The target is an OB domain-containing protein from Candidatus Pelagibacterales.

Target sequence: MNKYRTHNCSELTIKNIGKQTILSGWVHKKRDHGNLLFIDLRDHYGITQCIIDNKNEHFSALEKIKLETVIRIEGEVVARTSETINKEHATGSIEVAIKNFNVLGSTKNFLYQCLAIKNIQKK

Starting binder sequence: DNQYVEVEVIEEKLEEGPAALIRNEMYERIRSLIDEFMEIFFKKYGLEDSYEKISKNRWVIELSESLVEDFKRKLIEYLMSN

Predicted starting complex, target first:
């Protein structure tokens, strides 16, 4: 049994509409529109837009979550409206309506912690 | 004179679990972005032979002093934007 995801972030399509899914990844982008929060969840395979409205009990926690936090999302695959389709992503015809989430790990300044750039000597 | 610069991805050793699995995927994303950036940057200046990936996590570049600062800045911008 795959405890942290049922799908990766690139594989959901219109064929999955109406189905439940578990995704895990890091918060790549957040867009807060007051009553709606859009989260781009990314893993090695790709990106999936997830959405949560302010009627969901988890809305406030997700509103406060930092970029690059590793989270697990449970939700339902739904169609995007024609105006919101994103042709740049494989998953751009769908989004995931978040029902539940939990934090798997926090990352602070990940890029600066993992990247070293230094002058070296030839030979 | 040309300068030699090493770019390295330093992986943190974590206990097993879902967070560690996703952290490894974050490293893979960073490595892929560095590979892409090297191709883009060095092709732009006609310097395709001036960098080498020497291991999974290490690249070495050779650039004039005038280009090294531009390289470092643009690499960080690329990684932060993608």

All structures and binding effects described here come from computation, not from measurement.

The first trial combines R23N and E25Y in the binder's first helix. R23 hydrogen-bonds to target T107 and lies against F110, while E25 forms a salt bridge with target R5 and contacts H44, near the like-charged D43. Applied to the parent sequence, initially the starting binder, these edits are predicted to disfavor binding. No reliable complex emerges, possibly because both polar anchors are disturbed.

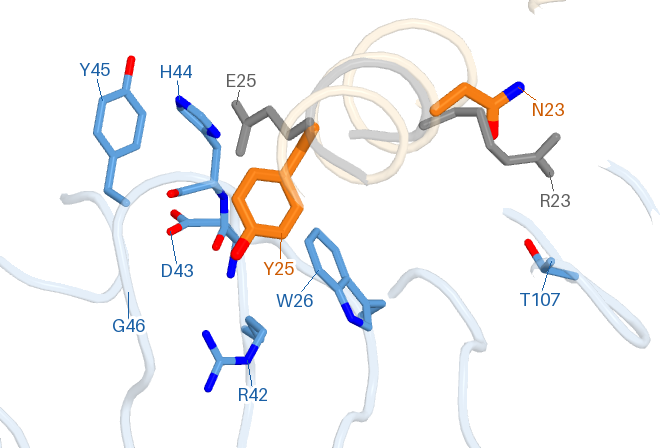
Binder edits E25Y and R23N on the parent's pose near target H44 and T107, with old side chains gray, new ones orange and target residues blue. In every panel, a dashed line is a polar contact in that particular model; the description keeps to bonds found in a majority of the models.

Trial 2 makes I22E, R23M and E28H in the same helix. I22 rests on target Y4, S24, G25 and V70, R23 on T107 and F110, and E28 on H44. If these edits are applied, predicted binding goes down. The binder's placement becomes uncertain, and burying a charge against V70 may contribute.

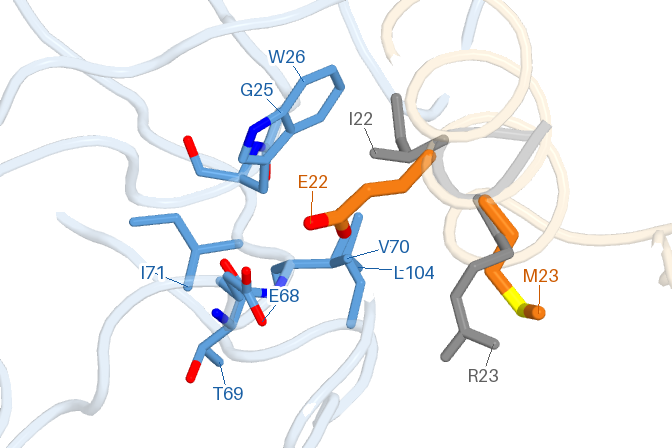
I22E and R23M on the parent's pose near target W26 and V70.

Trial 3 pairs E25Q, at the salt bridge to target R5, with M80W, where the second helix grazes target L111 and Y112. Once this variant is considered, binding is expected to decrease. No dependable pose results, perhaps reflecting the lost charge or tryptophan's bulk.

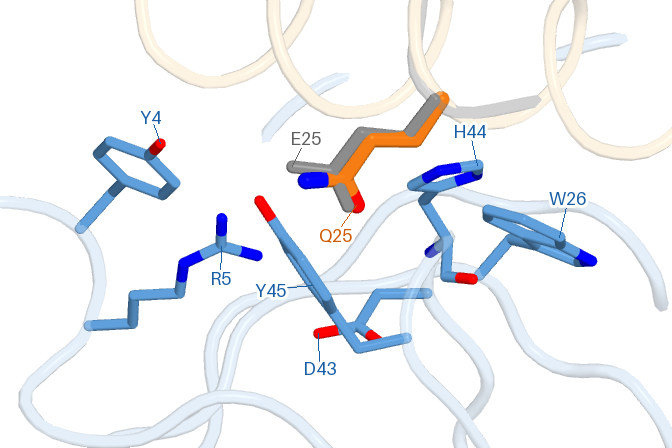
E25Q on the parent's pose near target R5 and H44.

Trial 4 combines E25K, again opposite target R5, with R29W. Binder R29 lies against target W26 and the like-charged R42. With both applied, modelled binding is reduced. The pose is unresolved, and any relief of repulsion at R42 may be outweighed by placing lysine near R5.

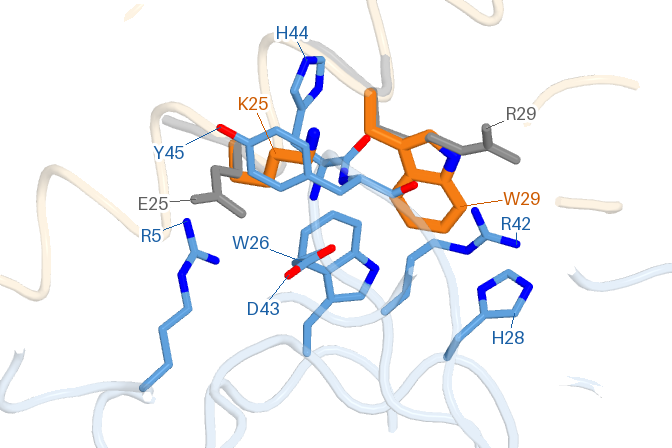
E25K and R29W on the parent's pose near target R5, W26 and R42.

Trial 5 makes R23M and E25K, replacing the partners of target T107 and R5. Applied to the parent sequence, the pair disfavors predicted binding. Again no trustworthy complex forms, plausibly because methionine cannot keep arginine's hydrogen bond and lysine cannot keep the salt bridge.

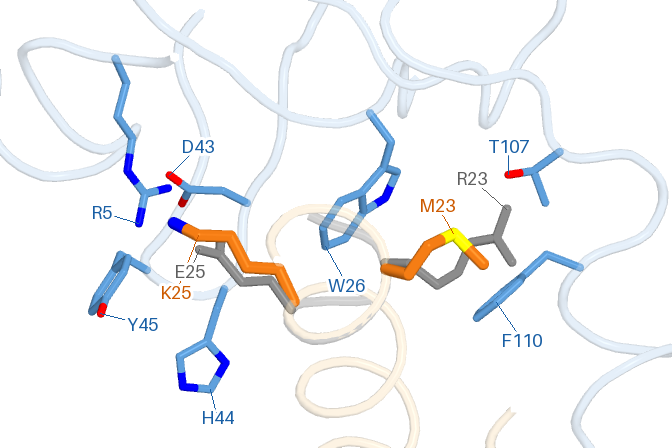
E25K and R23M on the parent's pose near target R5 and T107.

Trial 6 makes E25S, M26R and R29L. Binder E25 pairs with target R5, M26 sits on W26 and F110, and R29 meets W26 and R42. If these edits are applied, binding is expected to fall. The pose is unreliable, and arginine may fit poorly where methionine covered aromatic rings.

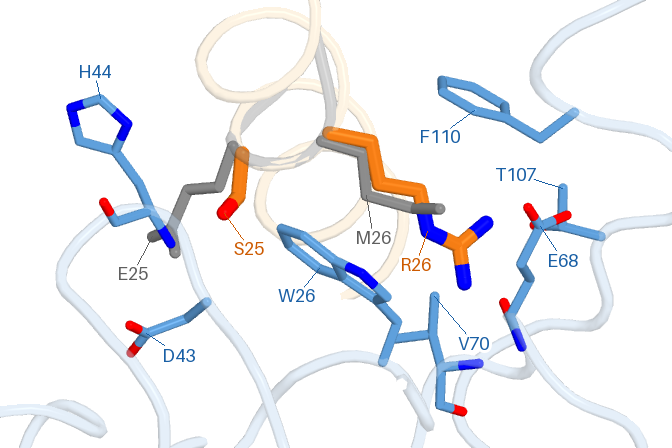
E25S and M26R on the parent's pose near target W26, H44 and F110.

Trial 7 introduces E6V, E8R and I10Y along the binder's first strand and the following loop. These positions form backbone hydrogen bonds with target K118, A116 and C114, respectively, and E6 also makes a salt bridge with K118. For this variant, binding is expected to increase. The backbone pairing survives without the salt bridge, and binder Q3 gains a hydrogen bond to target N119, though V60 leaves I120. These contacts do not clearly explain the gain. All three edits enter the parent sequence.

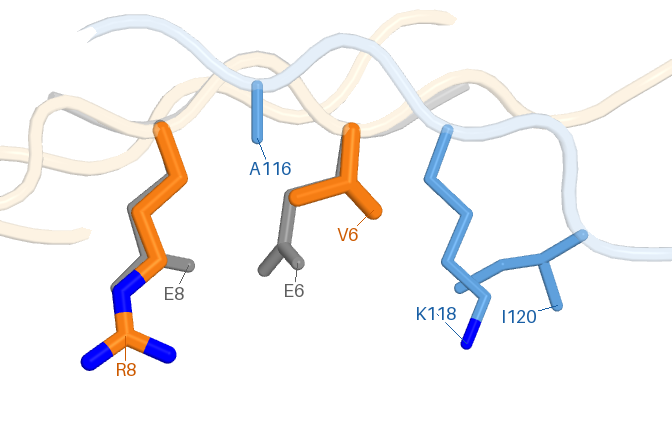
E6V and E8R beside target A116, K118 and I120.

Trial 8 combines the reversion Y10I, beside target C114 and A116, with E25Y, opposite R5 and H44. With these applied, computed binding is reduced. I10 keeps the same contacts, whereas Y25 only leans on H44. Losing glutamate's salt bridge and hydrogen bond without a polar replacement at that position is a likely cost.

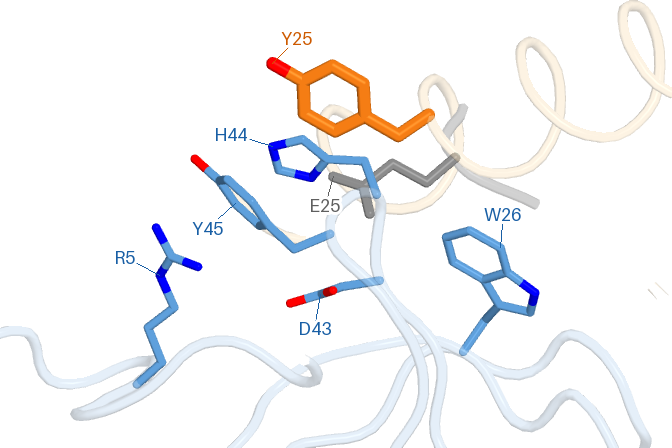
E25Y beside target R5, D43 and H44.

Trial 9 pairs the reversion V6E with E25Y. Binder V6 bonds to the backbone of target K118 and touches I120, while E25 still pairs with R5. Applied to the parent sequence, these edits are predicted to strongly disfavor binding. No credible pose remains, so the cause is unclear.

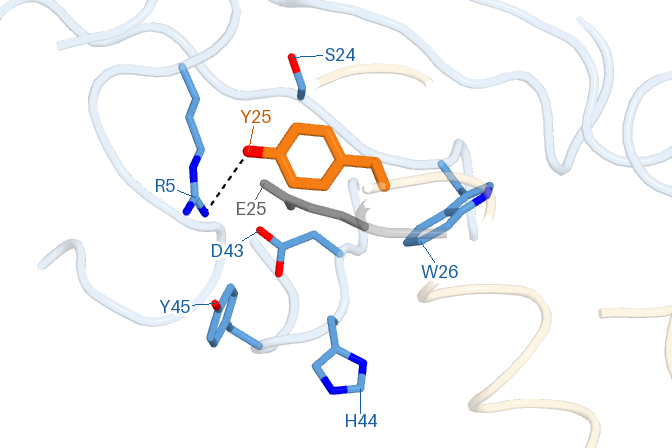
E25Y near target R5, W26 and H44.

Trial 10 makes V6E, again beside target K118 and I120, with N82Y at the binder's C-terminus, where asparagine only brushes target H28 and R42. If these are applied, predicted binding goes up. E6 keeps valine's contacts. Y82 settles against target W26 and F110, hydrogen-bonds to E68 and makes a backbone hydrogen bond to H28. Tyrosine plausibly suits this aromatic patch with its acidic neighbor, although its effect is not isolated. Both edits are carried forward.

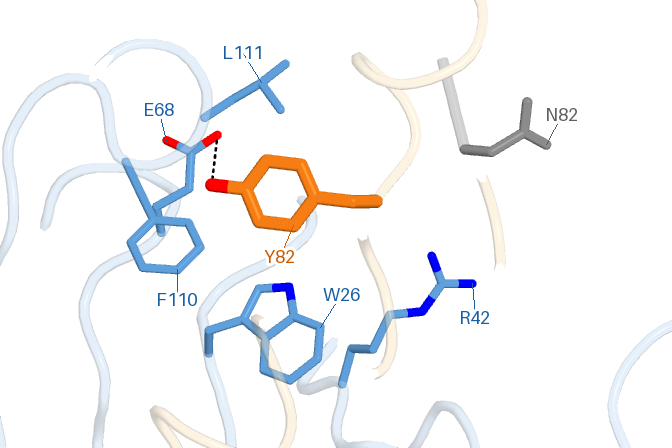
N82Y near target W26, E68 and F110, with the old binder overlaid on the new pose.

Trial 11 combines E25Y and Y27L. Binder E25 engages target R5 and H44, and Y27 lies on F110 and C114. Once this variant is considered, binding is expected to increase. The pose shifts, and Y25 now rests on target W26, hydrogen-bonds to E68 and makes a backbone hydrogen bond with H44. L27 has no stable contact, but binder K13 and L14 reach target C114 and F110. Since E25Y accompanied losses earlier, its value probably depends on this new seating, which removing the Y27 ring may permit. Both edits join the parent sequence.

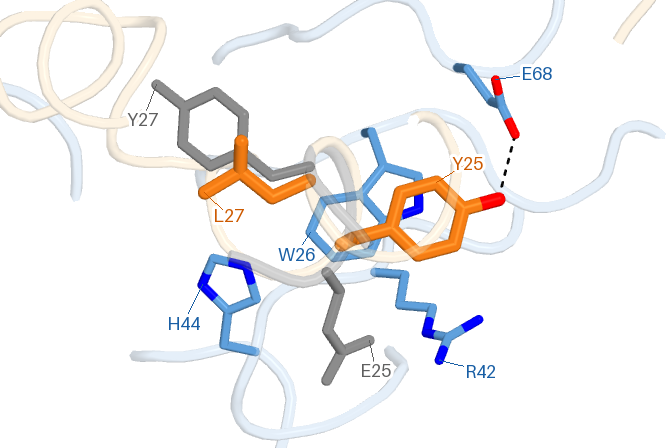
E25Y near target W26, H44 and E68, with the old binder overlaid on the new pose.

Trial 12 makes A19T, I22A and Y25E. Binder A19 touches target F110, I22 covers W26, V70 and F110, and Y25 engages W26 and E68. With these applied, modelled binding is greatly reduced. The binder finds no settled position, probably because nonpolar bulk is removed and an acid is placed near E68.

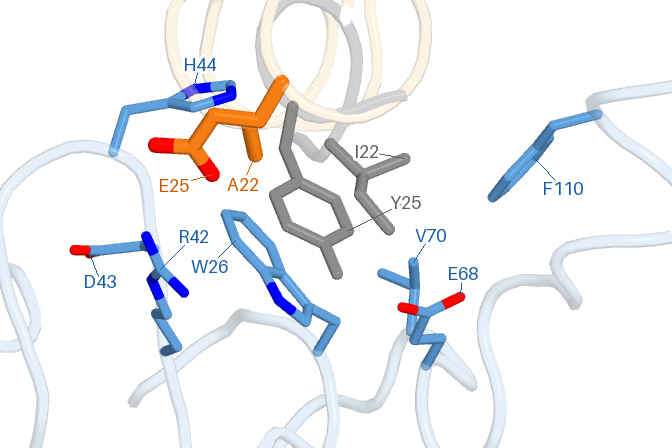
Y25E and I22A on the parent's pose near target W26, E68 and V70.

Trial 13 makes E6F, R8M and L21V. Binder E6 and R8 pair with the backbone of target K118 and A116, and L21 sits on Y4, S24 and V70. Applied to the parent sequence, the set strongly disfavors predicted binding. The pose is uncertain. Valine is shorter and less suited to helices than leucine, but the strand edits may also matter.

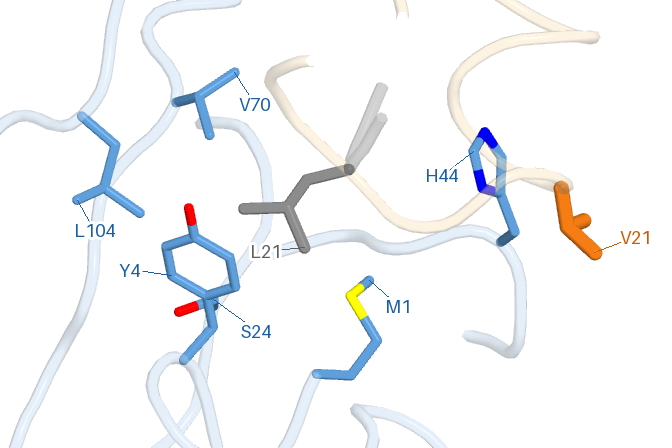
L21V on the parent's pose near target Y4, S24 and V70.

Trial 14 combines P18F and L21G in the first helix. P18 touches target L104, and L21 covers target Y4, S24 and V70. If these are applied, binding is expected to drop sharply. F18 still meets L104, but G21 offers only a backbone hydrogen bond to H44, and binder K13 loses target Q113 and C114. The missing leucine packing is a likely contributor.

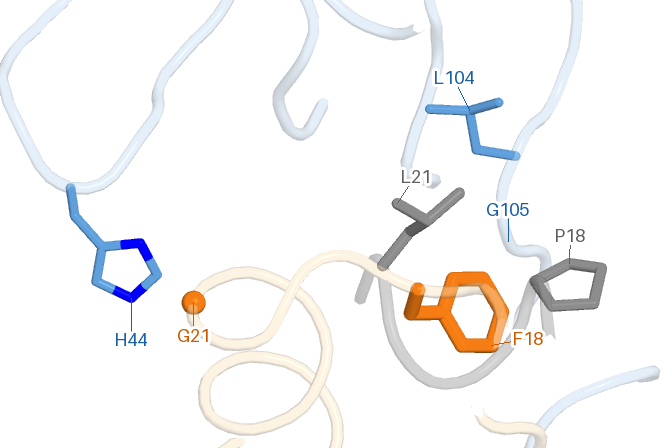
L21G and P18F near target H44 and L104, with the old binder overlaid on the new pose.

Trial 15 makes G17D and P18L where the first helix begins. G17 skims target Y4, and P18 contacts L104. For this variant, binding is expected to decrease greatly. No reliable complex is obtained, perhaps because glycine and proline shape the turn into the helix.

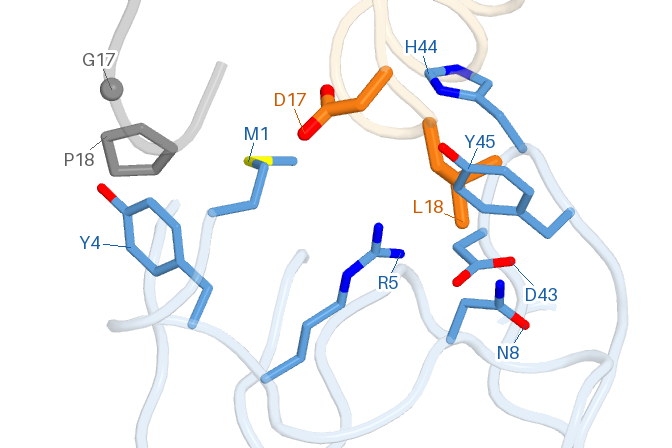
P18L and G17D on the parent's pose near target Y4 and R5.

Trial 16 pairs V7Q in the first strand with L79G in the second helix, positions that lie against target I117 and L111, respectively. With both applied, computed binding is greatly reduced. The placement is doubtful, plausibly because both edits remove hydrophobic support and glycine also destabilizes helices.

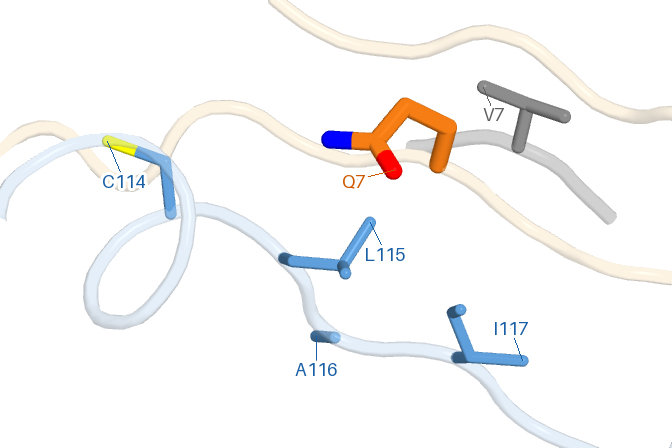
V7Q beside target L115, A116 and I117.

Trial 17 makes Y4M and Y25F. Binder Y4 pairs with the backbone of target I120 and hydrogen-bonds to K122, while Y25 rests on W26 and hydrogen-bonds to E68. Applied to the parent sequence, these edits are predicted to strongly disfavor binding. M4 keeps the backbone pairing and packing but loses the K122 bond, and F25 moves to target D43, H44 and V70. The tyrosine hydroxyls may help fix the pose, though neither is tested alone.

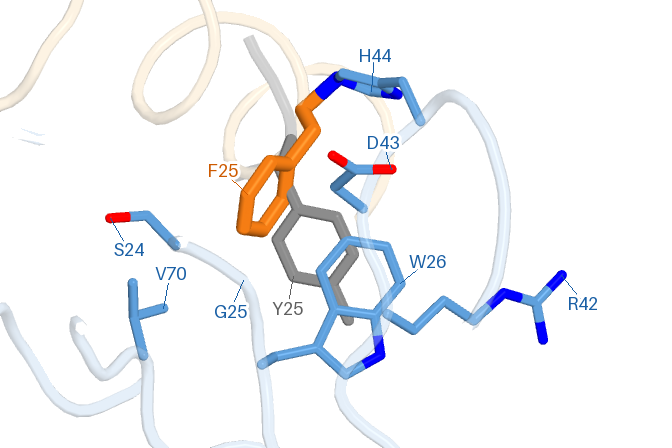
Y25F near target D43, H44 and V70, with the old binder overlaid on the new pose.

The best design is that of trial 11, which carries E8R, I10Y, E25Y, Y27L and N82Y. Its interface is modelled with confidence, and its predicted binding is far better than that of the starting binder.

Final binder sequence: DNQYVEVRVYEEKLEEGPAALIRNYMLERIRSLIDEFMEIFFKKYGLEDSYEKISKNRWVIELSESLVEDFKRKLIEYLMSY

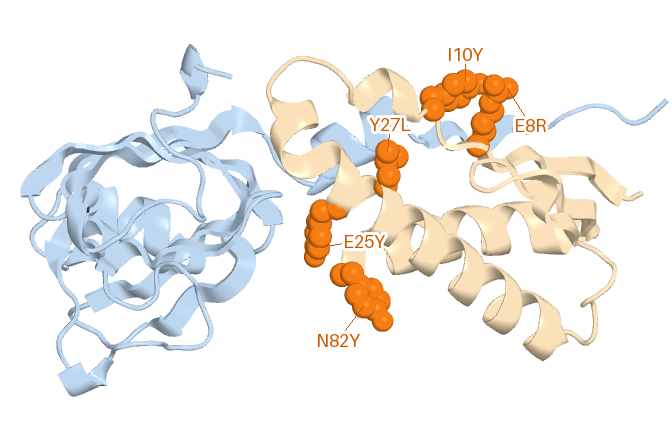
The final complex, with the target pale blue, the binder pale orange and side chains that differ from the start as orange spheres.

The predictions favor a binder whose positions 4, 6, 8 and 10 pair by backbone with target I120, K118, A116 and C114. Side chains can vary at 6, 8 and 10, while tyrosine at 4 adds a hydrogen bond to target K122. The first helix should present aliphatic L21, I22 and M26 to the surface around target V70, W26 and F110. Binder V7, L75, I76, L79 and M80 supply hydrophobic cover for target I117 and L111.

Position 25 depends on the pose. Glutamate suits it when facing target R5, but the final arrangement favors tyrosine against target W26 and E68, alongside a salt bridge from binder R29 to E68. Binder Y82, which earlier occupied that patch, is not among the final contacts. Although the edits were always tested in combination, the predictions argue against shrinking the hydrophobic anchors or making them polar, removing the hydroxyls at binder positions 4 and 25, and replacing the glycine and proline at 17 and 18.